Mutations in a nanobody designed against bacterial ApaG

The site on the bacterial protein ApaG posed a mixed chemical problem. It consisted largely of β-strands, where nonpolar side chains lay among polar and charged ones and some backbone groups were open to hydrogen bonding. A binder covering such a surface has to bury the nonpolar parts while compensating polar groups for the water they lose.

Target sequence: MKALFSHALTTGPVTVRVSVSYLPEQSEPQRGRWFWAYHVRIENEGDQPVQLLTRRWIITDARGARHSVEGEGVVGEQPVIQPGASYDYVSGCPLATTSGAMQGSYRMVGADGVTFDVAIPHFALIAPAVET

Starting nanobody sequence: QVQLVESVGGLVQPGDSLRLSCAASGPTSRIFLMAWFRQVPGKEREFVSHIITSDMIFYADSVEGRFTISRDSAKRTVYLQMNTLAPEDTAAYYCAALEGIEGSIENPSTYDSWGQGTLVTVSS

Structure prediction before any mutation:
């Protein structure tokens, strides 16, 4: 019954699940561009609402170059996730190499107004081999 | 502009199956994912399923195990196989497409293109 989420991490009452897939139609290997989609599910198994405030991603390519992306919300939203509910979004990541990785965190706020960080599981970005 | 055309729905009995299709045309290379929604009159559109690739598919809990989303190899047509239909599945079914590189899956406002909808009626 799992929705093919191969990566998960739990921080307190919040579980972050990630599924990742290479998108050949959005990629241009002859121009050094490889593209992946990732689907994030954020589950609140606690008894209080939590709100996602900010995201922080660390993106690493195969040459060891890394950079971070930070910003308010995800996909233009700062969702409030009710007890027992979940929130799903998709996004994409381009790399200039055939492989790399992503990891990060969300800053959340609970009903008591206290902020806390929720870990995003590390996941690899791997383009399939193109050998005949 | 991306345009979407759903197949004809139908009137079926409880326990029957029905297959819907959605053909995409125009700049289809801009499509990030395709989805199905449904709407009962007087209610908001409800997420049913989406597909990005054959390996990245998601279903609403209410249809998981009964409905299967798929696409052809050219990625111009998406199908929704609906098995074990029940009266609560009666709705207008809409195909939707999300362009760009990101969006909130269950929020209808995130989707850029919509079909005109097709009615599926499961008699009670």
């Amino acid at each position: 019954m799992k929705a093919l989420f191969s990566h998960a991490l739990t921080t307190g009452p919040v579980t972050v699940r990630v599924s990742v897939s290479y998108l050949p139609e959005q990629s241009e290997p002859q121009r050094g561009r490889w593209f992946w989609a990732y689907h994030v599910r954020i589950e609140n198994e606690g008894d209080q609402p939590v709100q996602l405030l900010t995201r922080r991603w660390i993106i690493t390519d195969a040459r060891g170059a890394r950079h971070s992306v930070e910003g308010e919300g995800v996909v233009g939203e700062q969702p409030v996730i009710q007890p027992g509910a979940s929130y799903d979004y998709v996004s994409g990541c381009p790399l200039a190499t055939t492989s790399g990785a992503m990891q990060g965190s969300y800053r959340m706020v609970g009903a008591d107004g206290v902020t806390f960080d929720v870990a995003i599981p590390h996941f690899a970005l791997i383009a399939p081999a193109v050998e005949t | 502009q991306v345009q979407l055309v759903e197949s004809v729905g139908g009137l079926v009995q409880p326990g029957d199956s029905l297959r819907l299709s959605c053909a995409a045309s125009g700049p289809t290379s801009r499509i990030f994912l395709m989805a199905w929604f449904r709407q009962v009159p007087g209610k908001e559109r409800e997420f049913v399923s989406h597909i990005i690739t054959s390996d990245m598919i998601f279903y609403a809990d209410s249809v998981e195990g009964r409905f299967t989303i798929s696409r052809d190899s050219a990625k111009r047509t998406v199908y929704l196989q609906m098995n074990t239909l029940a009266p609560e599945d009666t709705a207008a079914y809409y195909c939707a497409a999300l362009e760009g590189i990101e969006g909130s899956i269950e929020n209808p406002s995130t989707y850029d293109s919509w079909g005109q909808g097709t009615l599926v009626t499961v008699s009670s």

All structures and effects on binding described here came from a predictive model, not from experiments. Residues are numbered sequentially along each chain, not by an antibody scheme.

At the start, the binder's CDR3 loop made backbone hydrogen bonds with target D88, V90 and G92. Binder F32 in CDR1 and I52 in CDR2 covered target L23, A37 and V90. Each mutant was made from, and compared with, the best design so far.

1. G103V added a side chain to a CDR3 glycine whose backbone bonded to that of target V90. Predicted affinity was about the same, and the mutation was not kept. The valine preserved the bond and packed against V90, but hydrogen bonds to target S21 and G92 were lost elsewhere, possibly cancelling the gain.

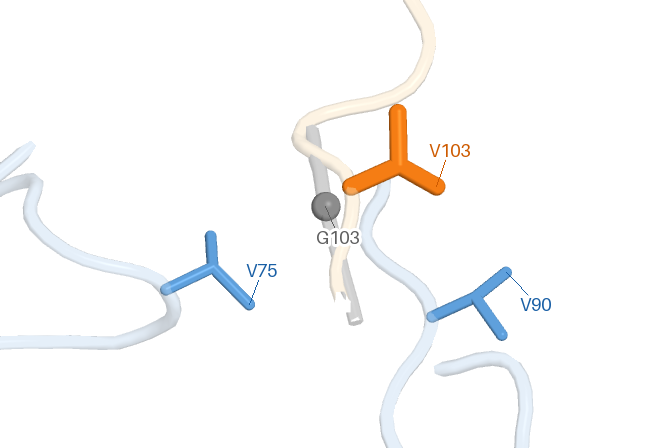
G103V near target V75 and V90, with the old residue gray, the new side chain orange and target residues blue. These views use one predicted model apiece and draw its polar contacts as dashes; a bond that most other predictions lack is treated as absent in the text.

2. L33V shortened a CDR1 residue that grazed target V90. In CDR3, I101S replaced a residue touching target F35 and G92, and E102I one that lay against target V75 and hydrogen-bonded to S91. Computed binding went down sharply. Binder S101 kept its predecessor's contacts, whereas I102 retained packing but lost the S91 bond, a plausible cause that this combination could not isolate.

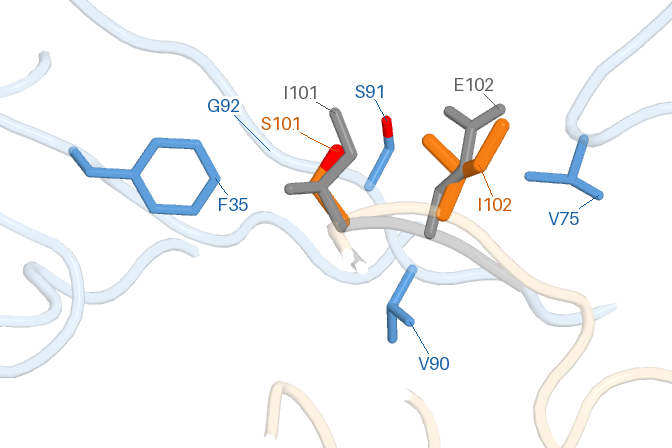
E102I and I101S with target F35, V75, V90, S91 and G92.

3. I105V trimmed a CDR3 residue that touched target H39, D88, Y89 and V90. Predicted affinity rose, and this became the best design so far. Valine kept the backbone bond to D88 and the packing on D88 and Y89, but no longer packed against H39 or V90. A smaller side chain may have fitted more easily, although the contacts alone did not explain the gain.

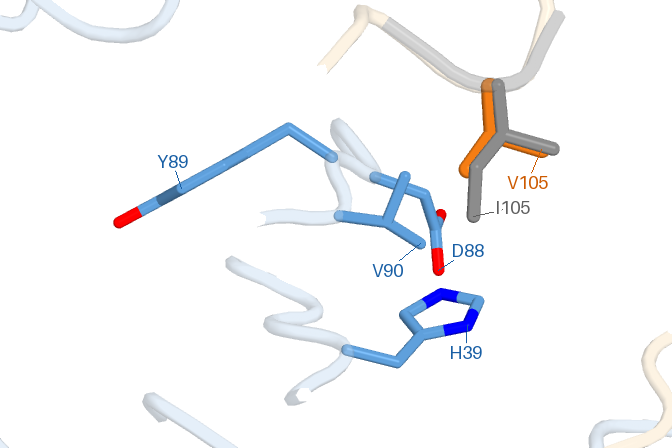
I105V beside target H39, D88, Y89 and V90.

4. In CDR2, M56W enlarged a residue lying across target S19 to S21, A37 and Y38, and I57E charged one with no stable contact. S104K replaced a CDR3 serine bonded to target Y87. Predicted affinity was far lower. Although the tryptophan bonded to S19, the lysine merely packed against Y87, and binder V105 lost its backbone bond to target D88. Disturbed CDR3 pairing may have outweighed the added contacts.

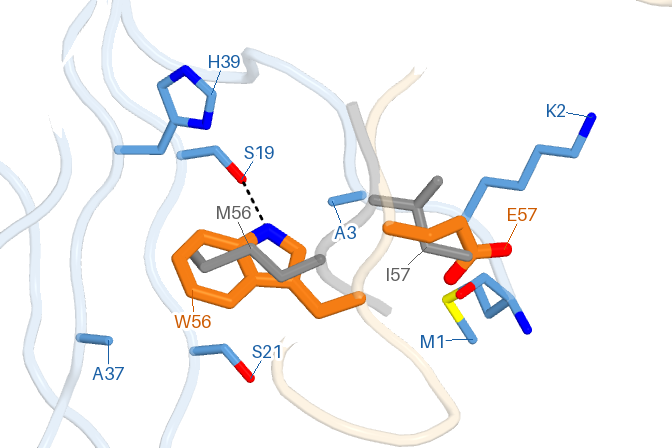
M56W and I57E with target M1, K2, A3, S19, S21, A37 and H39.

5. L98V, I101T and G103V were combined in CDR3, where L98 brushed target V90, I101 contacted target F35 and G92, and G103 paired with the V90 backbone. Predicted affinity increased, and all three were carried forward. Binder T101 kept both contacts, V103 added packing on V90, and V98 made no lasting contact. Since G103V alone had been neutral, the gain probably involved its companions or the V105 background.

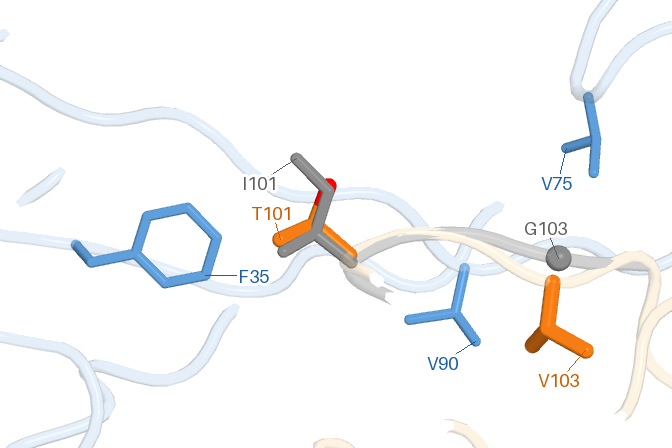
I101T and G103V near target F35, V75 and V90.

6. S29T altered a CDR1 residue in marginal contact with target Q26, Y59I a CDR2 residue without a steady partner, and V105N the valine against target D88 and Y89. Computed binding hardly moved, and the mutant was set aside. Binder N105 added a hydrogen bond to target H39, and I59 a backbone bond to target K2. These may only have offset desolvation and a lost salt bridge between binder K75 and target E25.

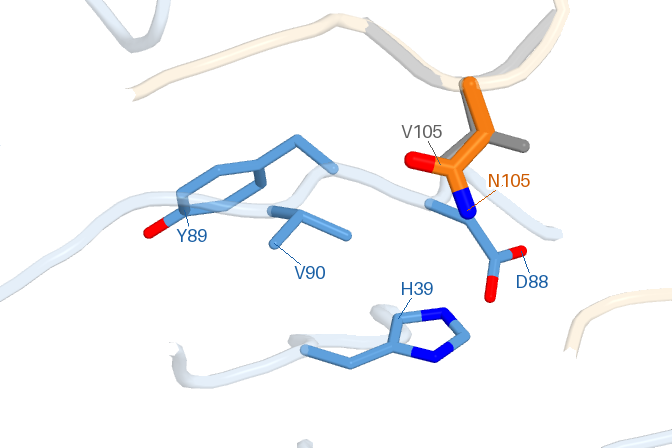
V105N with target H39, D88, Y89 and V90.

7. H50L, I52L and M56S changed CDR2. H50 had skimmed target H39 and V90, I52 had rested on target L23 and V90, and M56 had spanned target S19 to S21 and A37 to H39. Computed binding went up, giving a new best design so far. Binder L50 made no stable contact, L52 met target A37, and S56 touched the target only lightly. Smaller or reshaped side chains may have let the loop settle differently, as binder T53 now bonded to target Q26, but no single mutation could be credited.

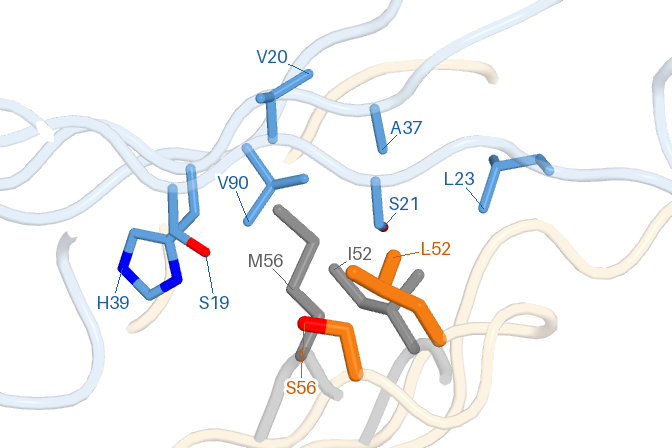
M56S and I52L with target S19, V20, S21, L23, A37, H39 and V90.

8. L52F, E102V and V103F replaced residues touching, respectively, target A37, the V75 and S91 pair, and V90. Predicted affinity fell steeply. The binder could not be placed with confidence, so no contacts could be interpreted. Crowding by the new rings and removal of the glutamate's hydrogen bond were both possible causes.

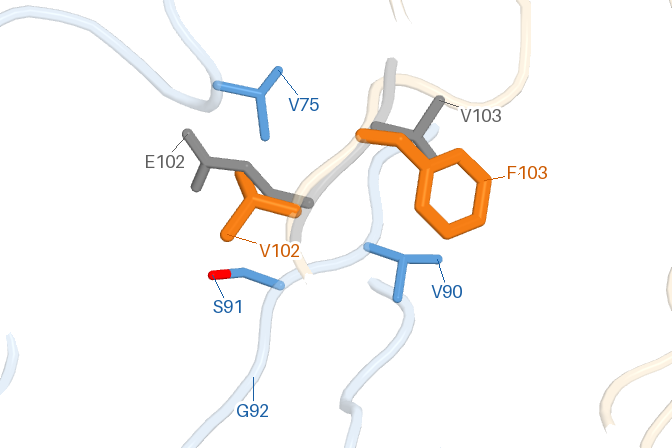
E102V and V103F near target V75, V90, S91 and G92.

9. L33Q put an amide in place of the CDR1 leucine, which by now packed against target V90. A large decrease in predicted affinity followed. Glutamine still reached V90, but binder I31, F32 and L52 lost contacts with target Q26, S91 and A37, respectively. The nonpolar leucine probably helped to position its neighbours.

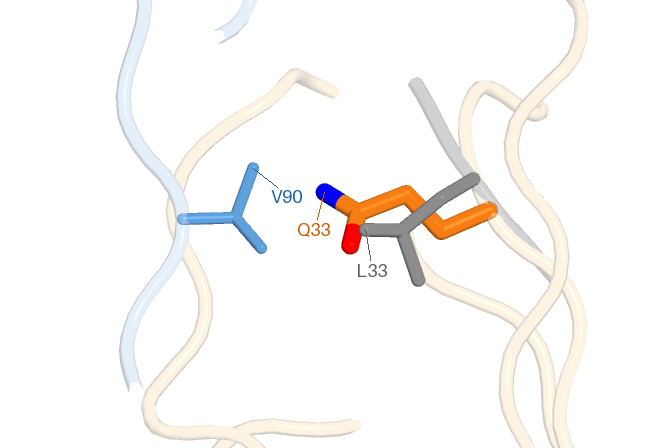
L33Q beside target V90.

10. F32L removed a ring touching target L23, F35, A37, V90 and S91, while L33V and E102I changed residues on target V90 and on V75 and S91. Predicted affinity was much lower. Binder L32 packed only against target Q26, V33 lost its contact, and I102 made no bond to S91. Withdrawal of CDR1 from the nonpolar patch likely contributed.

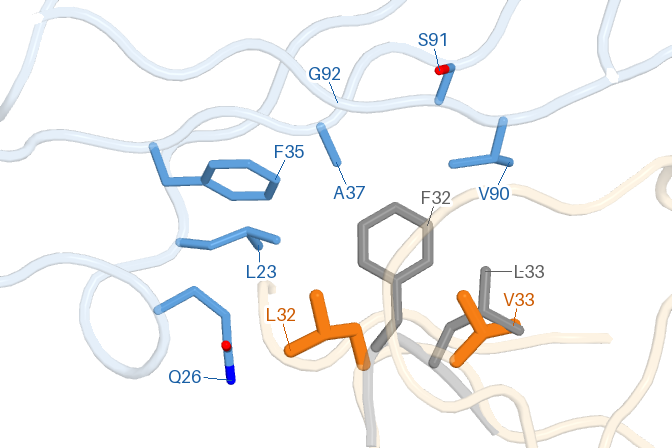
F32L and L33V with target L23, Q26, F35, A37, V90, S91 and G92.

11. S29H and S56N replaced serines lightly touching target Q26 and target S19 and S21, respectively, and T101N replaced the threonine against target F35. Predicted affinity was essentially unchanged, and none was retained. Binder N56 packed against S21, while N101 lost F35 but kept its backbone bond to target G92, suggesting an even trade.

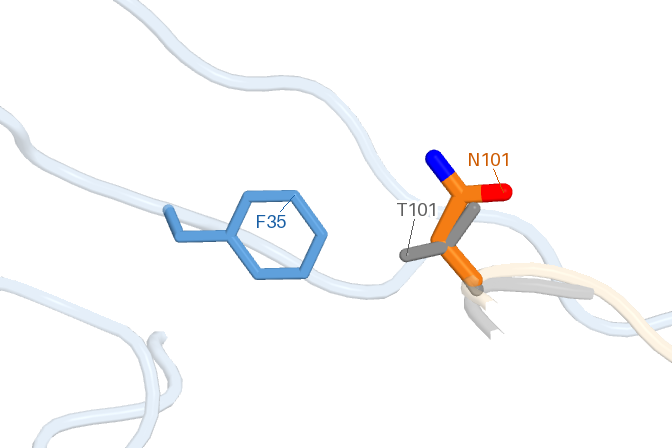
T101N beside target F35.

12. I31N changed a CDR1 residue whose backbone bonded to target Q26, S54D a CDR2 serine bonded to target S21, and T110Y a CDR3 residue grazing target V75 and E77. Computed binding went down markedly. Both bonds survived and the tyrosine added contacts, but binder T53 lost its bond to Q26 and framework R71 its salt bridge to target E25. Placing an aspartate against nonpolar target L23 may also have been costly.

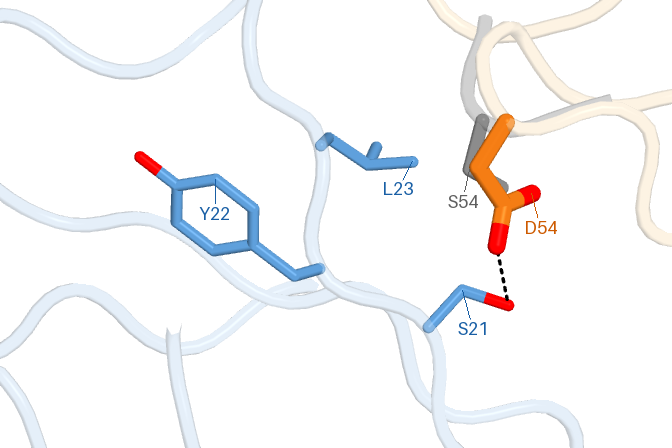
S54D near target S21, Y22 and L23.

13. F58V removed a CDR2 ring lying on target F5, H39 and D88, while T101I and V103Q changed the residues against target F35 and V90. Predicted affinity decreased greatly. Binder V58 touched target M1 and H39 only, and Q103 kept its backbone bond without packing on V90. Reduced nonpolar cover at either position could have been responsible.

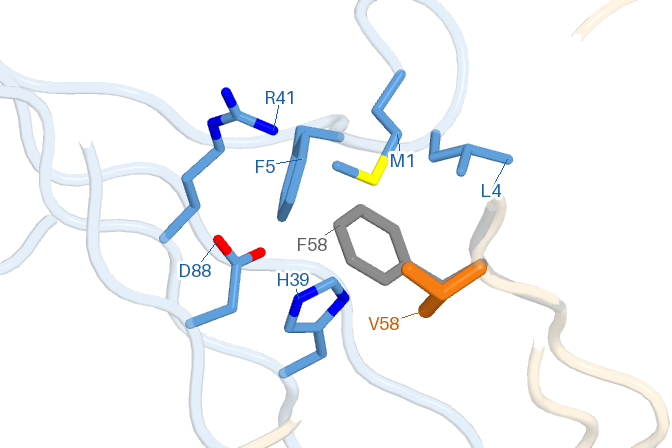
F58V with target M1, L4, F5, H39, R41 and D88.

14. S56R lengthened the serine that just reached target S19 and S21. Computed binding stayed level, so the serine remained. Arginine bonded to target S19, H39 and the L4 backbone, while binder L52 and F58 lost packing on target A37 and F5. The new polar bonds apparently brought no net benefit.

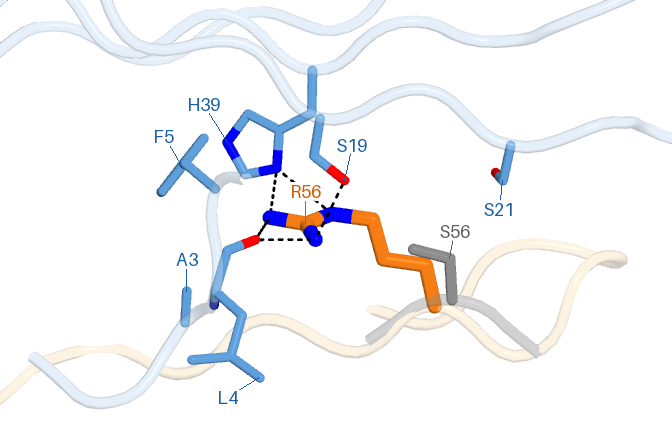
S56R among target A3, L4, F5, S19, S21 and H39.

15. I31Y and L33Y enlarged the CDR1 residues contacting target Q26 and V90, and S104A removed a hydroxyl bonded to target E77 and Y87. Predicted affinity fell. Alanine lost those bonds, and binder Y33 now lay on target L23, while F32 left target L23, A37 and V90. The tyrosines may have displaced that ring.

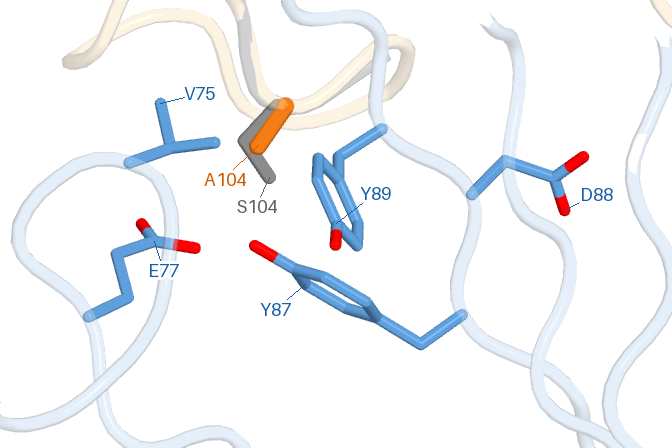
S104A with target V75, E77, Y87, D88 and Y89.

16. F32L and F58L replaced the rings on the target's V90 and H39 patches, and T53V replaced a threonine bonded to target Q26. The mutant had lower predicted affinity. Binder L32 only skimmed its patch, L58 kept just H39, and V53 exchanged the bond for packing on target L23. Leucine seemed unable to match the coverage of a flat ring, although the lost bond may also have mattered.

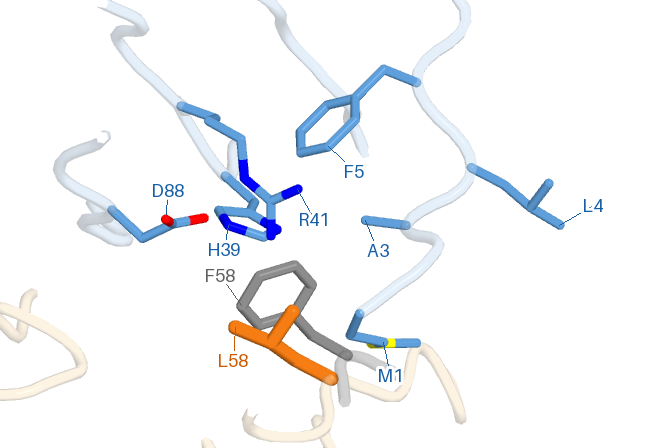
F58L with target M1, A3, L4, F5, H39, R41 and D88.

17. E102I, V103G and V105P changed CDR3 residues hydrogen-bonded to target S91, V90 and D88, respectively. Computed binding went far down, and no reliable bound arrangement emerged. Proline lacks a backbone NH and may have interrupted strand pairing, while the other mutations removed a carboxylate and a packing side chain.

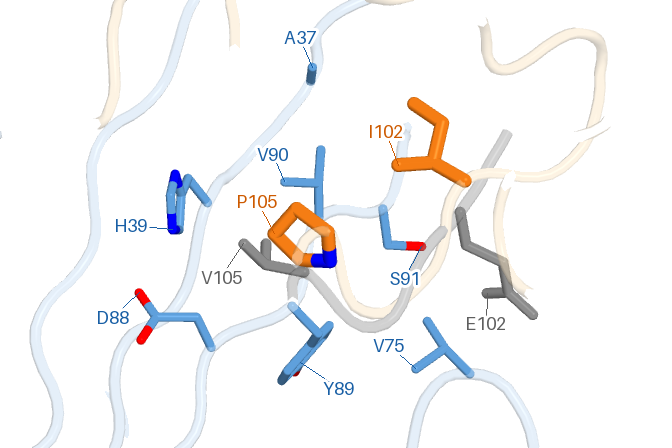
V105P and E102I with target A37, H39, V75 and D88 to S91.

18. F58R replaced the ring on target F5, H39 and D88, E102D shortened the acid bonded to target S91, and V103I enlarged the valine on target V90. Predicted affinity decreased. Binder R58 bonded to target S19 and H39 but left F5 and D88, D102 kept the S91 bond with less packing, and I103 preserved its contacts. The polar gains probably did not repay the lost packing.

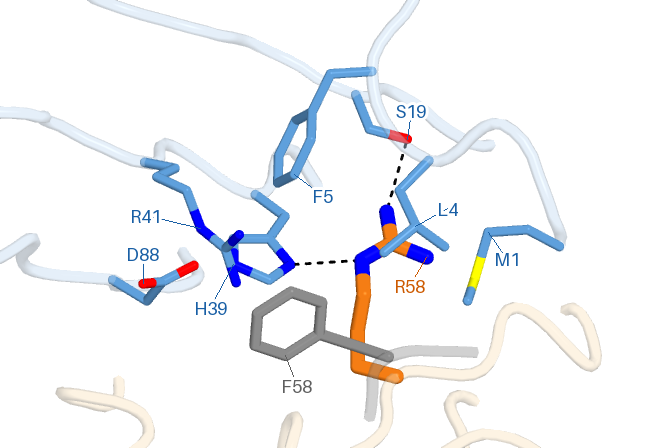
F58R with target M1, L4, F5, S19, H39, R41 and D88.

The best design overall was mutant 7, which carried H50L, I52L, M56S, L98V, I101T, G103V and I105V. Its predicted affinity was far higher than that of the starting nanobody, and its interface was modelled with confidence.

Final sequence: QVQLVESVGGLVQPGDSLRLSCAASGPTSRIFLMAWFRQVPGKEREFVSLILTSDSIFYADSVEGRFTISRDSAKRTVYLQMNTLAPEDTAAYYCAAVEGTEVSVENPSTYDSWGQGTLVTVSS

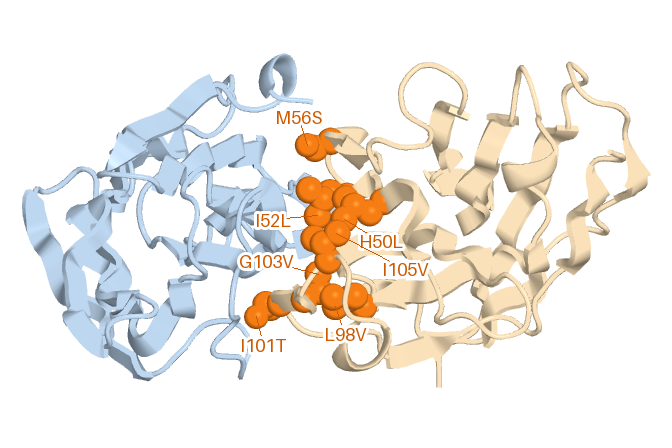
The final complex, with the target pale blue, the binder pale orange and side chains that differ from the start as orange spheres.

The predictions favored a CDR3 whose backbone at 101, 103 and 105 paired with target G92, V90 and D88, carrying compact threonine or valine side chains. Of the retained mutations, only I105V was shown to help by itself. Between these positions, binder E102 and S104 supplied polar partners for target S91, E77 and Y87. Aromatic F32 and nonpolar L33 covered the patch around target V90, and aromatic F58 lay on target F5, H39 and D88. In CDR2, L50, L52 and S56 were favored as a set, and position 56 also tolerated asparagine or arginine.

The predictions argued against glutamine at 33 and, from combined mutations only, against replacing F32, F58, E102 or S104, or introducing aspartate at 54 or proline at 105. They favored preserving backbone pairing and nonpolar cover over adding bulk or further hydrogen bonds.